How do you get a protein to hold on to a surface that is so comfortable in water? Our site is rich in glutamate and aspartate, with a few aliphatic side chains among them and a loop running between helical stretches. Any polar group that a binder buries here gives up its water, and needs something in return.

The target is a transporter from Gammaproteobacteria, or possibly one domain of it: MAHLKTLIGTLFLTMALFSTSFVHAKDEKVSKHEGIDITVNINNAGIEELETLLVGIGSSKAKAIVDYRNTNGKFVSIDDLSNVKGIGDRLLEKNRNRIEL

We start from this 93-residue minibinder: SLAAFRFKAIRRYLKSAREEPGVPAEHFAPVEPGLDELDRVLERGEAATLAEADAALERLDAALERAEKQEDLPPEVRQDFRIIRFNIRKERQ

A model of the two together, with the target as the first chain:
């Protein structure tokens, strides 16, 4: 009986500590974006939406995205965004989780 | 309700951005009154009118517009303000 109570108490305390930390870190990350639109469809979005939702993409680069798809057709891969003038691999990777097709 | 869910999401996002390590609290001073107003609307729940909720979002959006222009604002925080403003405008459609 005493060993079982001690084991249960230790497990409960350990679970409580890890659960609180894990829940806070995970809930903070997941909860921050829940119900908030952070993604943009690069085939449909206008210049203002692209500029607002993409990091490091101002009006000039947003216009370049729109001009590119009007000239070359819809993007079929997120990687194709690096074909747009002024958008390299570093900027693409920063935005990968913000992009939809 | 769906409106309450989105109000909570906007409030939660802004509070989470404020709590990020290394973010100076002073950059959020311009939006604190709007955040407080959002809290009051949510506390009233179904007793809050649509006009009150809309006015709270409008004032928060205006405060965020001023806040995103602050000198020395970290790029992540500026982006967070812009994301919230986009979502406020979408909610008010």
């Amino acid at each position: 009986m005493a060993h079982l109570k001690t084991l249960i108490g230790t497990l409960f305390l350990t679970m409580a500590l890890f659960s609180t930390s894990f829940v806070h870190a995970k809930d903070e990350k997941v909860s921050k974006h829940e119900g908030i639109d952070i993604t943009v469809n690069i085939n449909n979005a206008g210049i203002e939406e692209l500029e607002t939702l993409l990091v490091g993409i101002g009006s000039s680069k947003a216009k370049a995205i729109v001009d590119y798809r009007n000239t070359n057709g819809k993007f079929v891969s997120i990687d194709d965004l690096s074909n747009v003038k002024g958008i390299g691999d570093r900027l693409l990777e920063k935005n990968r989780n913000r992009i939809e097709l | 309700s769906l409106a309450a869910f989105r109000f909570k999401a906007i409030r939660r996002y802004l509070k989470s951005a404020r709590e990020e390590p290394g973010v100076p609290a002073e950059h959020f001073a311009p939006v604190e009154p709007g955040l407080d107003e959002l809290d009051r609307v949510l506390e009233r729940g179904e007793a809050a009118t649509l006009a009150e909720a809309d006015a709270a979002l409008e004032r928060l959006d205006a405060a965020l517009e001023r806040a995103e222009k602050q000198e020395d604002l970290p790029p992540e925080v500026r982006q967070d303000f812009r994301i919230i403003r986009f979502n406020i405008r979408k909610e008010r459609q």

The structures and binding effects here are all computed, and it would take experiments to confirm them.

The binder meets the site with two helices. From helix 1, Phe5, Ala9, Arg12, Tyr13 and Ser16 face the target's stretch from Lys32 to Ile36. From helix 4, Gln79 and Phe86 meet the region around the target's Thr52 and Leu53, Asn87 lies against its loop, and Asp80 and Lys90 pair with its Lys32 and Asp37. We compare each step with the best design so far, which I'll call the parent.

We begin with Q79Y, and the predicted verdict is essentially unchanged binding. The binder's Gln79 hydrogen-bonds to the backbone of target Thr52 and rests against Val55. Tyrosine keeps the Val55 contact and bonds to the target's Arg98 instead. That looks like an even trade, and we keep glutamine.

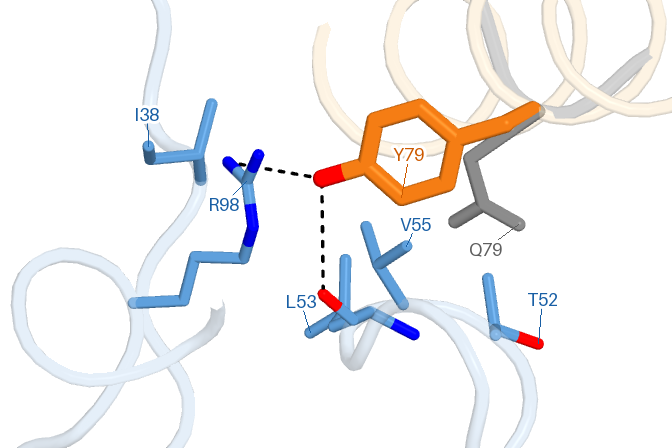
Q79Y near target Thr52, Val55 and Arg98, with the old binder laid onto the new pose, the old side chain gray, the new one orange and target residues blue. Each close-up shows one of several predicted models, with close polar atoms joined by dashes; the text follows the consensus of the predictions, so the two can differ.

Variant R12F, modelled against the target, shows a loss in affinity. The parent's Arg12 donates a hydrogen bond to the backbone of target Glu34. A phenyl ring has no such donor, which may explain the loss, though the variant can't be placed reliably on the target. Arginine stays.

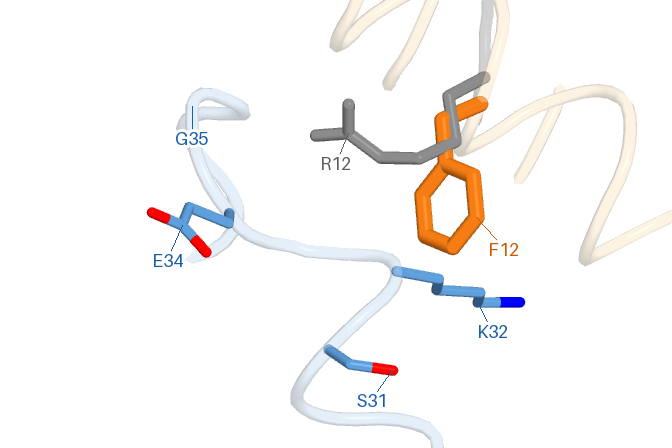
R12F beside target Ser31, Lys32, Glu34 and Gly35.

N87L is expected to weaken binding. The binder's Asn87 sits against target Ile36 and Asp37 and hydrogen-bonds to the Asp37 backbone. Leucine is similar in size but nonpolar, so it would presumably leave that backbone without a partner. Its actual placement is uncertain, and we set it aside.

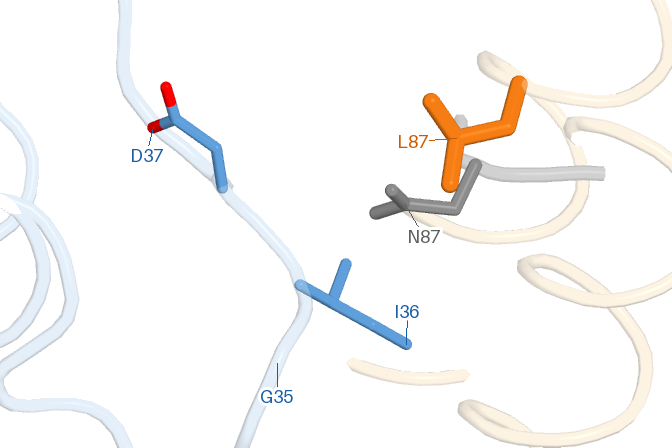
N87L beside target Gly35, Ile36 and Asp37.

I83P makes predicted binding weaker. The binder's Ile83 only grazes target Ile36, Asp37, Ile38, Leu53 and Arg98, so there is little direct contact to lose. But proline lacks the amide hydrogen that a helix depends on. With no dependable structure for the variant, I can only infer that it disturbs helix 4. The parent stands.

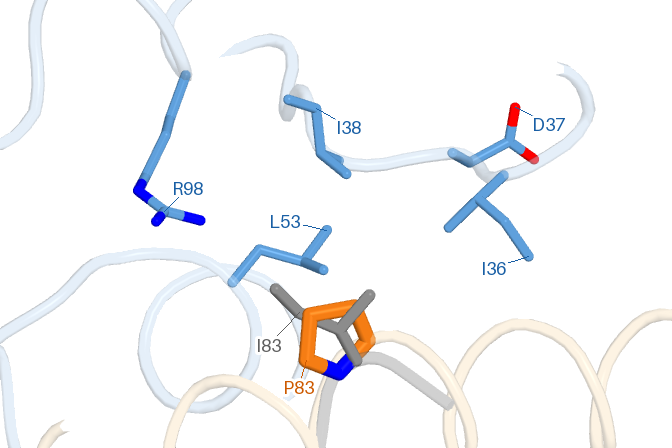
I83P laid onto the earlier design's pose, near target Ile36, Asp37, Ile38, Leu53 and Arg98.

Carrying N87R, the binder is predicted to bind much like the parent. Arginine keeps the hydrogen bond to the backbone of target Asp37, though it gives up the packing with Ile36. The binder shifts: its Gln79 gains a bond to the backbone of target Leu54, its Ile83 replaces Phe86 against target Leu53, and its Lys90 lets go of Asp37. Gains and losses seem to cancel, and we retain asparagine.

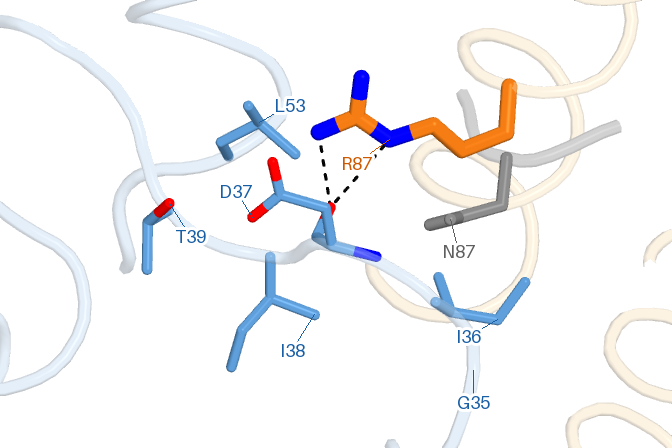
N87R with the target loop from Gly35 to Thr39, and Leu53.

The computed verdict on R12G is reduced binding. Glycine removes the side chain that reached the backbone of target Glu34, and it also tends to loosen helices. Either could matter, and the modelled complex is too uncertain to tell us which. We stay with the parent.

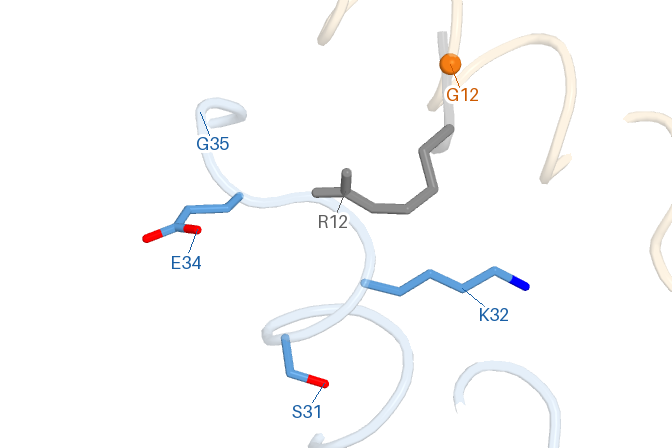
R12G near target Ser31, Lys32, Glu34 and Gly35.

Variant N87P comes out with a predicted loss in affinity. We get no trustworthy geometry, but proline removes the amide side chain that bonded to the backbone of target Asp37, and it may bend helix 4 too. We discard it.

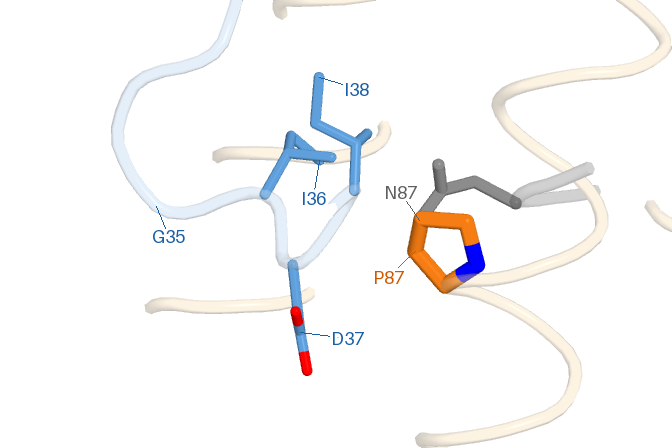
N87P alongside target Gly35, Ile36, Asp37 and Ile38.

F5H is expected to improve binding. The binder's Phe5 lies against target Glu34 and Gly35, whereas histidine only brushes Gly35. Elsewhere, the binder's Lys90 loses its packing against target Asp37. So the contacts don't explain the gain. Perhaps a polar ring is more at home beside this polar stretch. The His5 design becomes the parent.

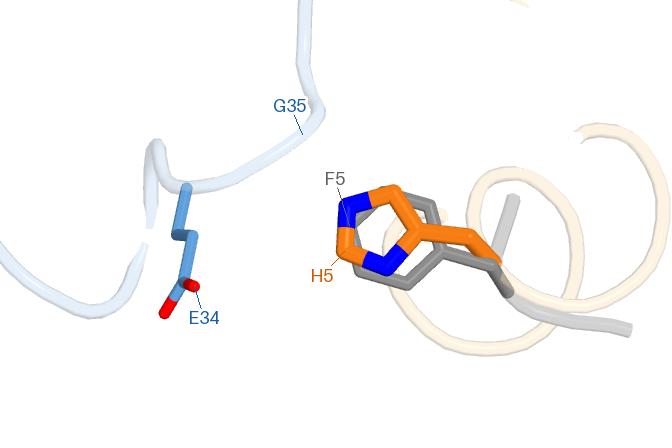
F5H next to target Glu34 and Gly35.

Together, R18A and F86L make computed binding stronger. Binder position 18 has no persistent contact with the target, before or after. At position 86, phenylalanine lies against target Glu49 and Leu53, and leucine keeps both while adding Thr52. The smaller, branched side chain may fit this helical surface better, but we can't divide the credit between the substitutions. Both go forward.

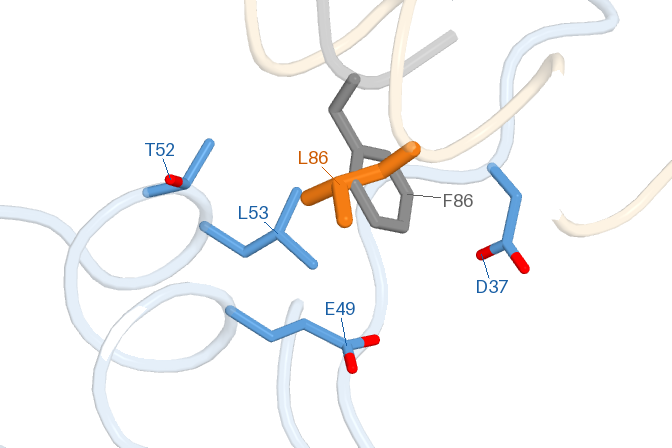
F86L with target Asp37, Glu49, Thr52 and Leu53.

Carrying I84Q and K90R, the binder is predicted to bind worse than the parent. The binder's Ile84 packs against target Ile36, which glutamine hardly reaches, and its Tyr13 loses hold of Ile36 as well. Lys90 by now forms salt bridges with target Asp37 and Glu49. Arginine keeps them and adds a hydrogen bond to the backbone of target Thr39, while the binder's Ile83 settles against Leu53. Uncovering Ile36 may outweigh those additions, though this step alone can't separate the effects. We drop the pair.

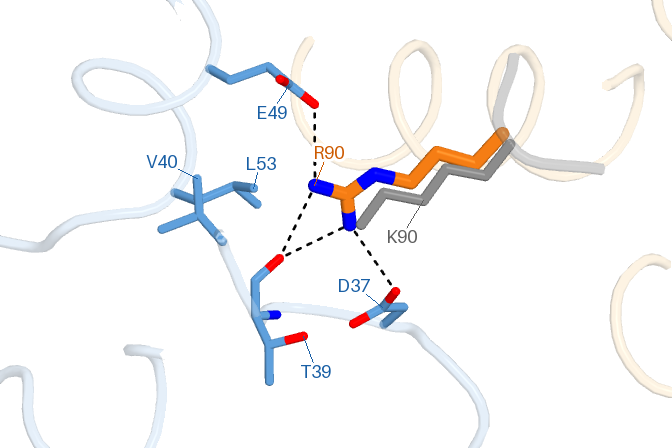
K90R among target Asp37, Thr39, Val40, Glu49 and Leu53.

For R12D, the predicted verdict is reduced binding. Aspartate makes no lasting contact with the target. It is short, can't donate arginine's hydrogen bond to the backbone of target Glu34, and brings negative charge toward an acidic surface. Phenylalanine, glycine and aspartate all lack that donor, which suggests a common cause. We keep Arg12.

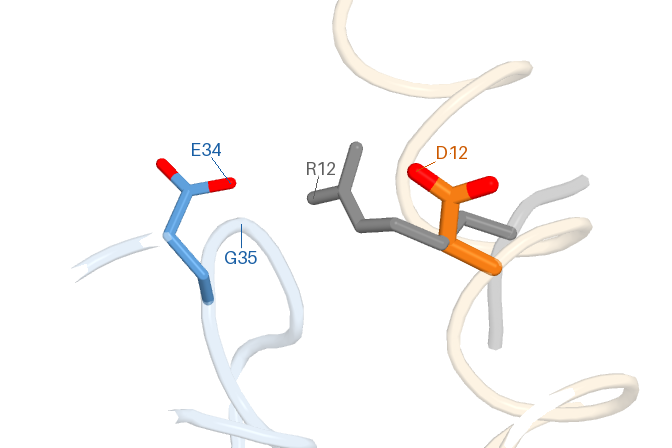
R12D near target Glu34 and Gly35.

Variant K90R, modelled on its own, shows a gain in affinity. The binder shifts, and arginine again holds target Asp37 and Glu49 while bonding to the Thr39 backbone. Its broad guanidinium group can serve more partners than lysine's amine, which is probably the advantage. This also points to I84Q as the liability in the earlier pair. Arg90 joins the parent.

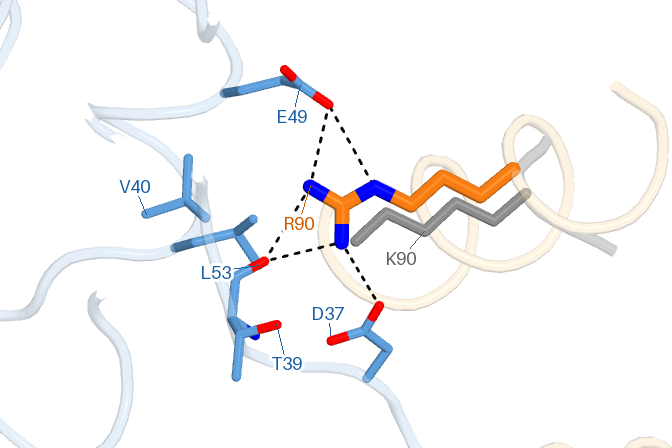
K90R near target Asp37, Thr39 and Glu49, with the old binder laid onto the new pose.

P24L with L86I is expected to improve binding. Position 24 lies in a binder loop, where neither residue steadily touches the target. Ile86 meets the same target residues as leucine: Glu49, Thr52 and Leu53. The binder resettles, however, and its Ile83 now packs against Leu53. That closer fit might account for the gain, and either substitution could be responsible. We carry both forward.

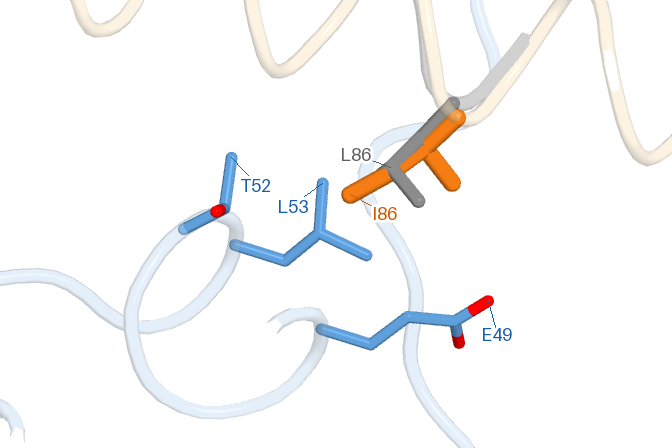
L86I against target Glu49, Thr52 and Leu53.

R89V makes predicted binding little different. The binder's Arg89 forms a salt bridge with target Glu48, and valine puts no stable contact in its place. An ion pair can be worth little once you pay to take water off both charges, and that may be the case here. Arg89 remains.

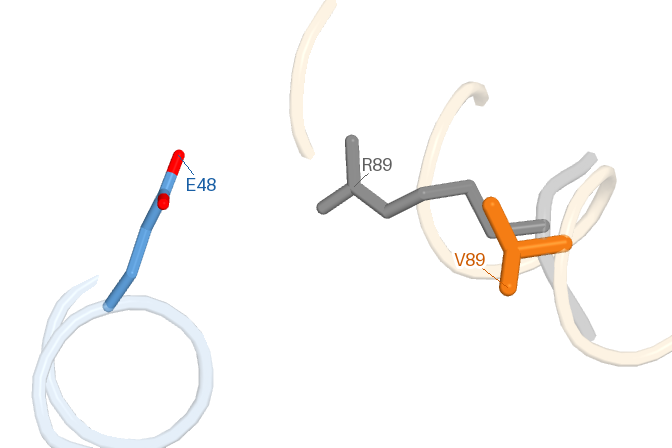
R89V and target Glu48.

Carrying I83M, the binder is expected to bind about as well as the parent. Methionine keeps isoleucine's contact with target Leu53 and stretches to His33 and Ile36. But the binder moves, and its Asp80 loses the salt bridge to target Lys32. The added packing may just offset that loss, and we keep isoleucine.

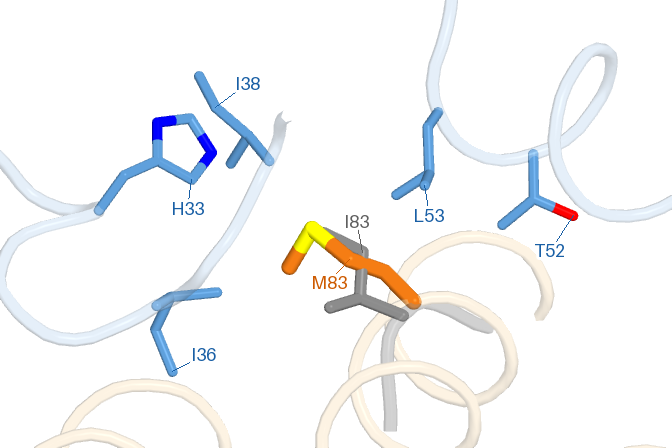
I83M among target His33, Ile36, Ile38, Thr52 and Leu53.

The computed verdict on A17R with R90V is greatly reduced binding. The binder's Ala17, in helix 1, has no regular partner on the target, while its Arg90 ties together target Asp37, Glu49 and the Thr39 backbone. Valine can make none of those polar bonds, so it is the natural suspect. Still, the variant has no reliable bound structure, and Arg17 may contribute. We take neither substitution.

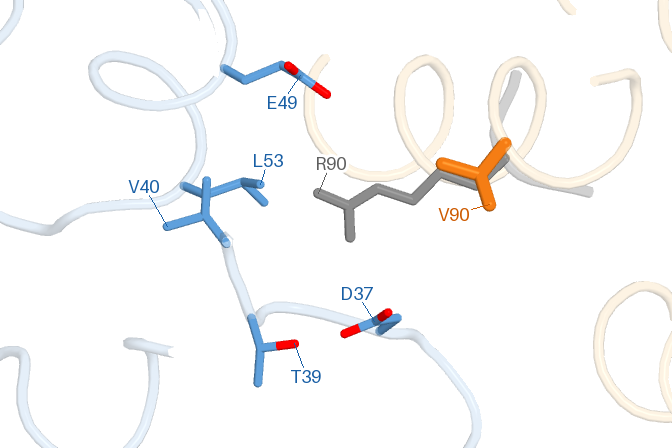
R90V with target Asp37, Thr39, Val40, Glu49 and Leu53.

The best design overall carries F5H, R18A, P24L, F86I and K90R. It is predicted to bind far better than the starting design, and its interface is modelled with confidence.

Here is its sequence: SLAAHRFKAIRRYLKSAAEEPGVLAEHFAPVEPGLDELDRVLERGEAATLAEADAALERLDAALERAEKQEDLPPEVRQDFRIIRINIRRERQ

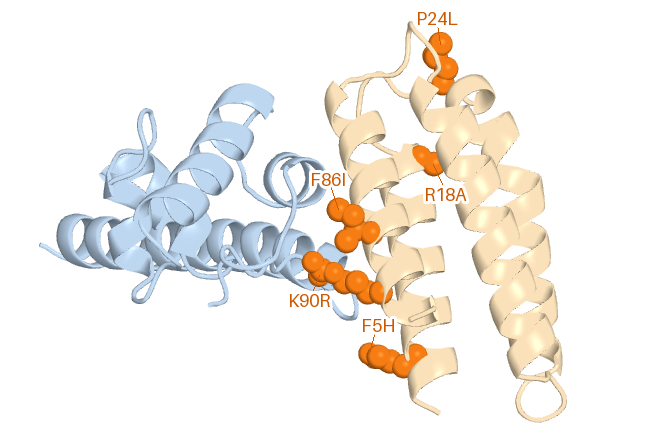
The whole final complex, with the target pale blue, the binder pale orange and the side chains that differ from the start as orange spheres.

So what does this target want from a binder? The predictions favor side chains that hydrogen-bond to the backbone of its loop. The binder's Arg12 does this at target Glu34, and Asn87 at Asp37, where arginine serves about as well. At binder position 90, arginine is preferred to lysine, reaching the backbone of target Thr39 while bridging Asp37 and Glu49.

They also favor nonpolar cover for the target's aliphatic residues. Ala9, Tyr13 and, by inference, Ile84 provide it at target Ile36, and Ile83 and Ile86 at Leu53. A branched aliphatic residue looks suitable at position 86, although it was only tried alongside other substitutions. At position 5, histidine is favored over phenylalanine, while tyrosine at 79, methionine at 83 and valine at 89 make little predicted difference.

What the predictions argue against is proline within helix 4, glutamine in place of Ile84, and side chains that can't donate a hydrogen bond at binder positions 12, 87 and, most likely, 90.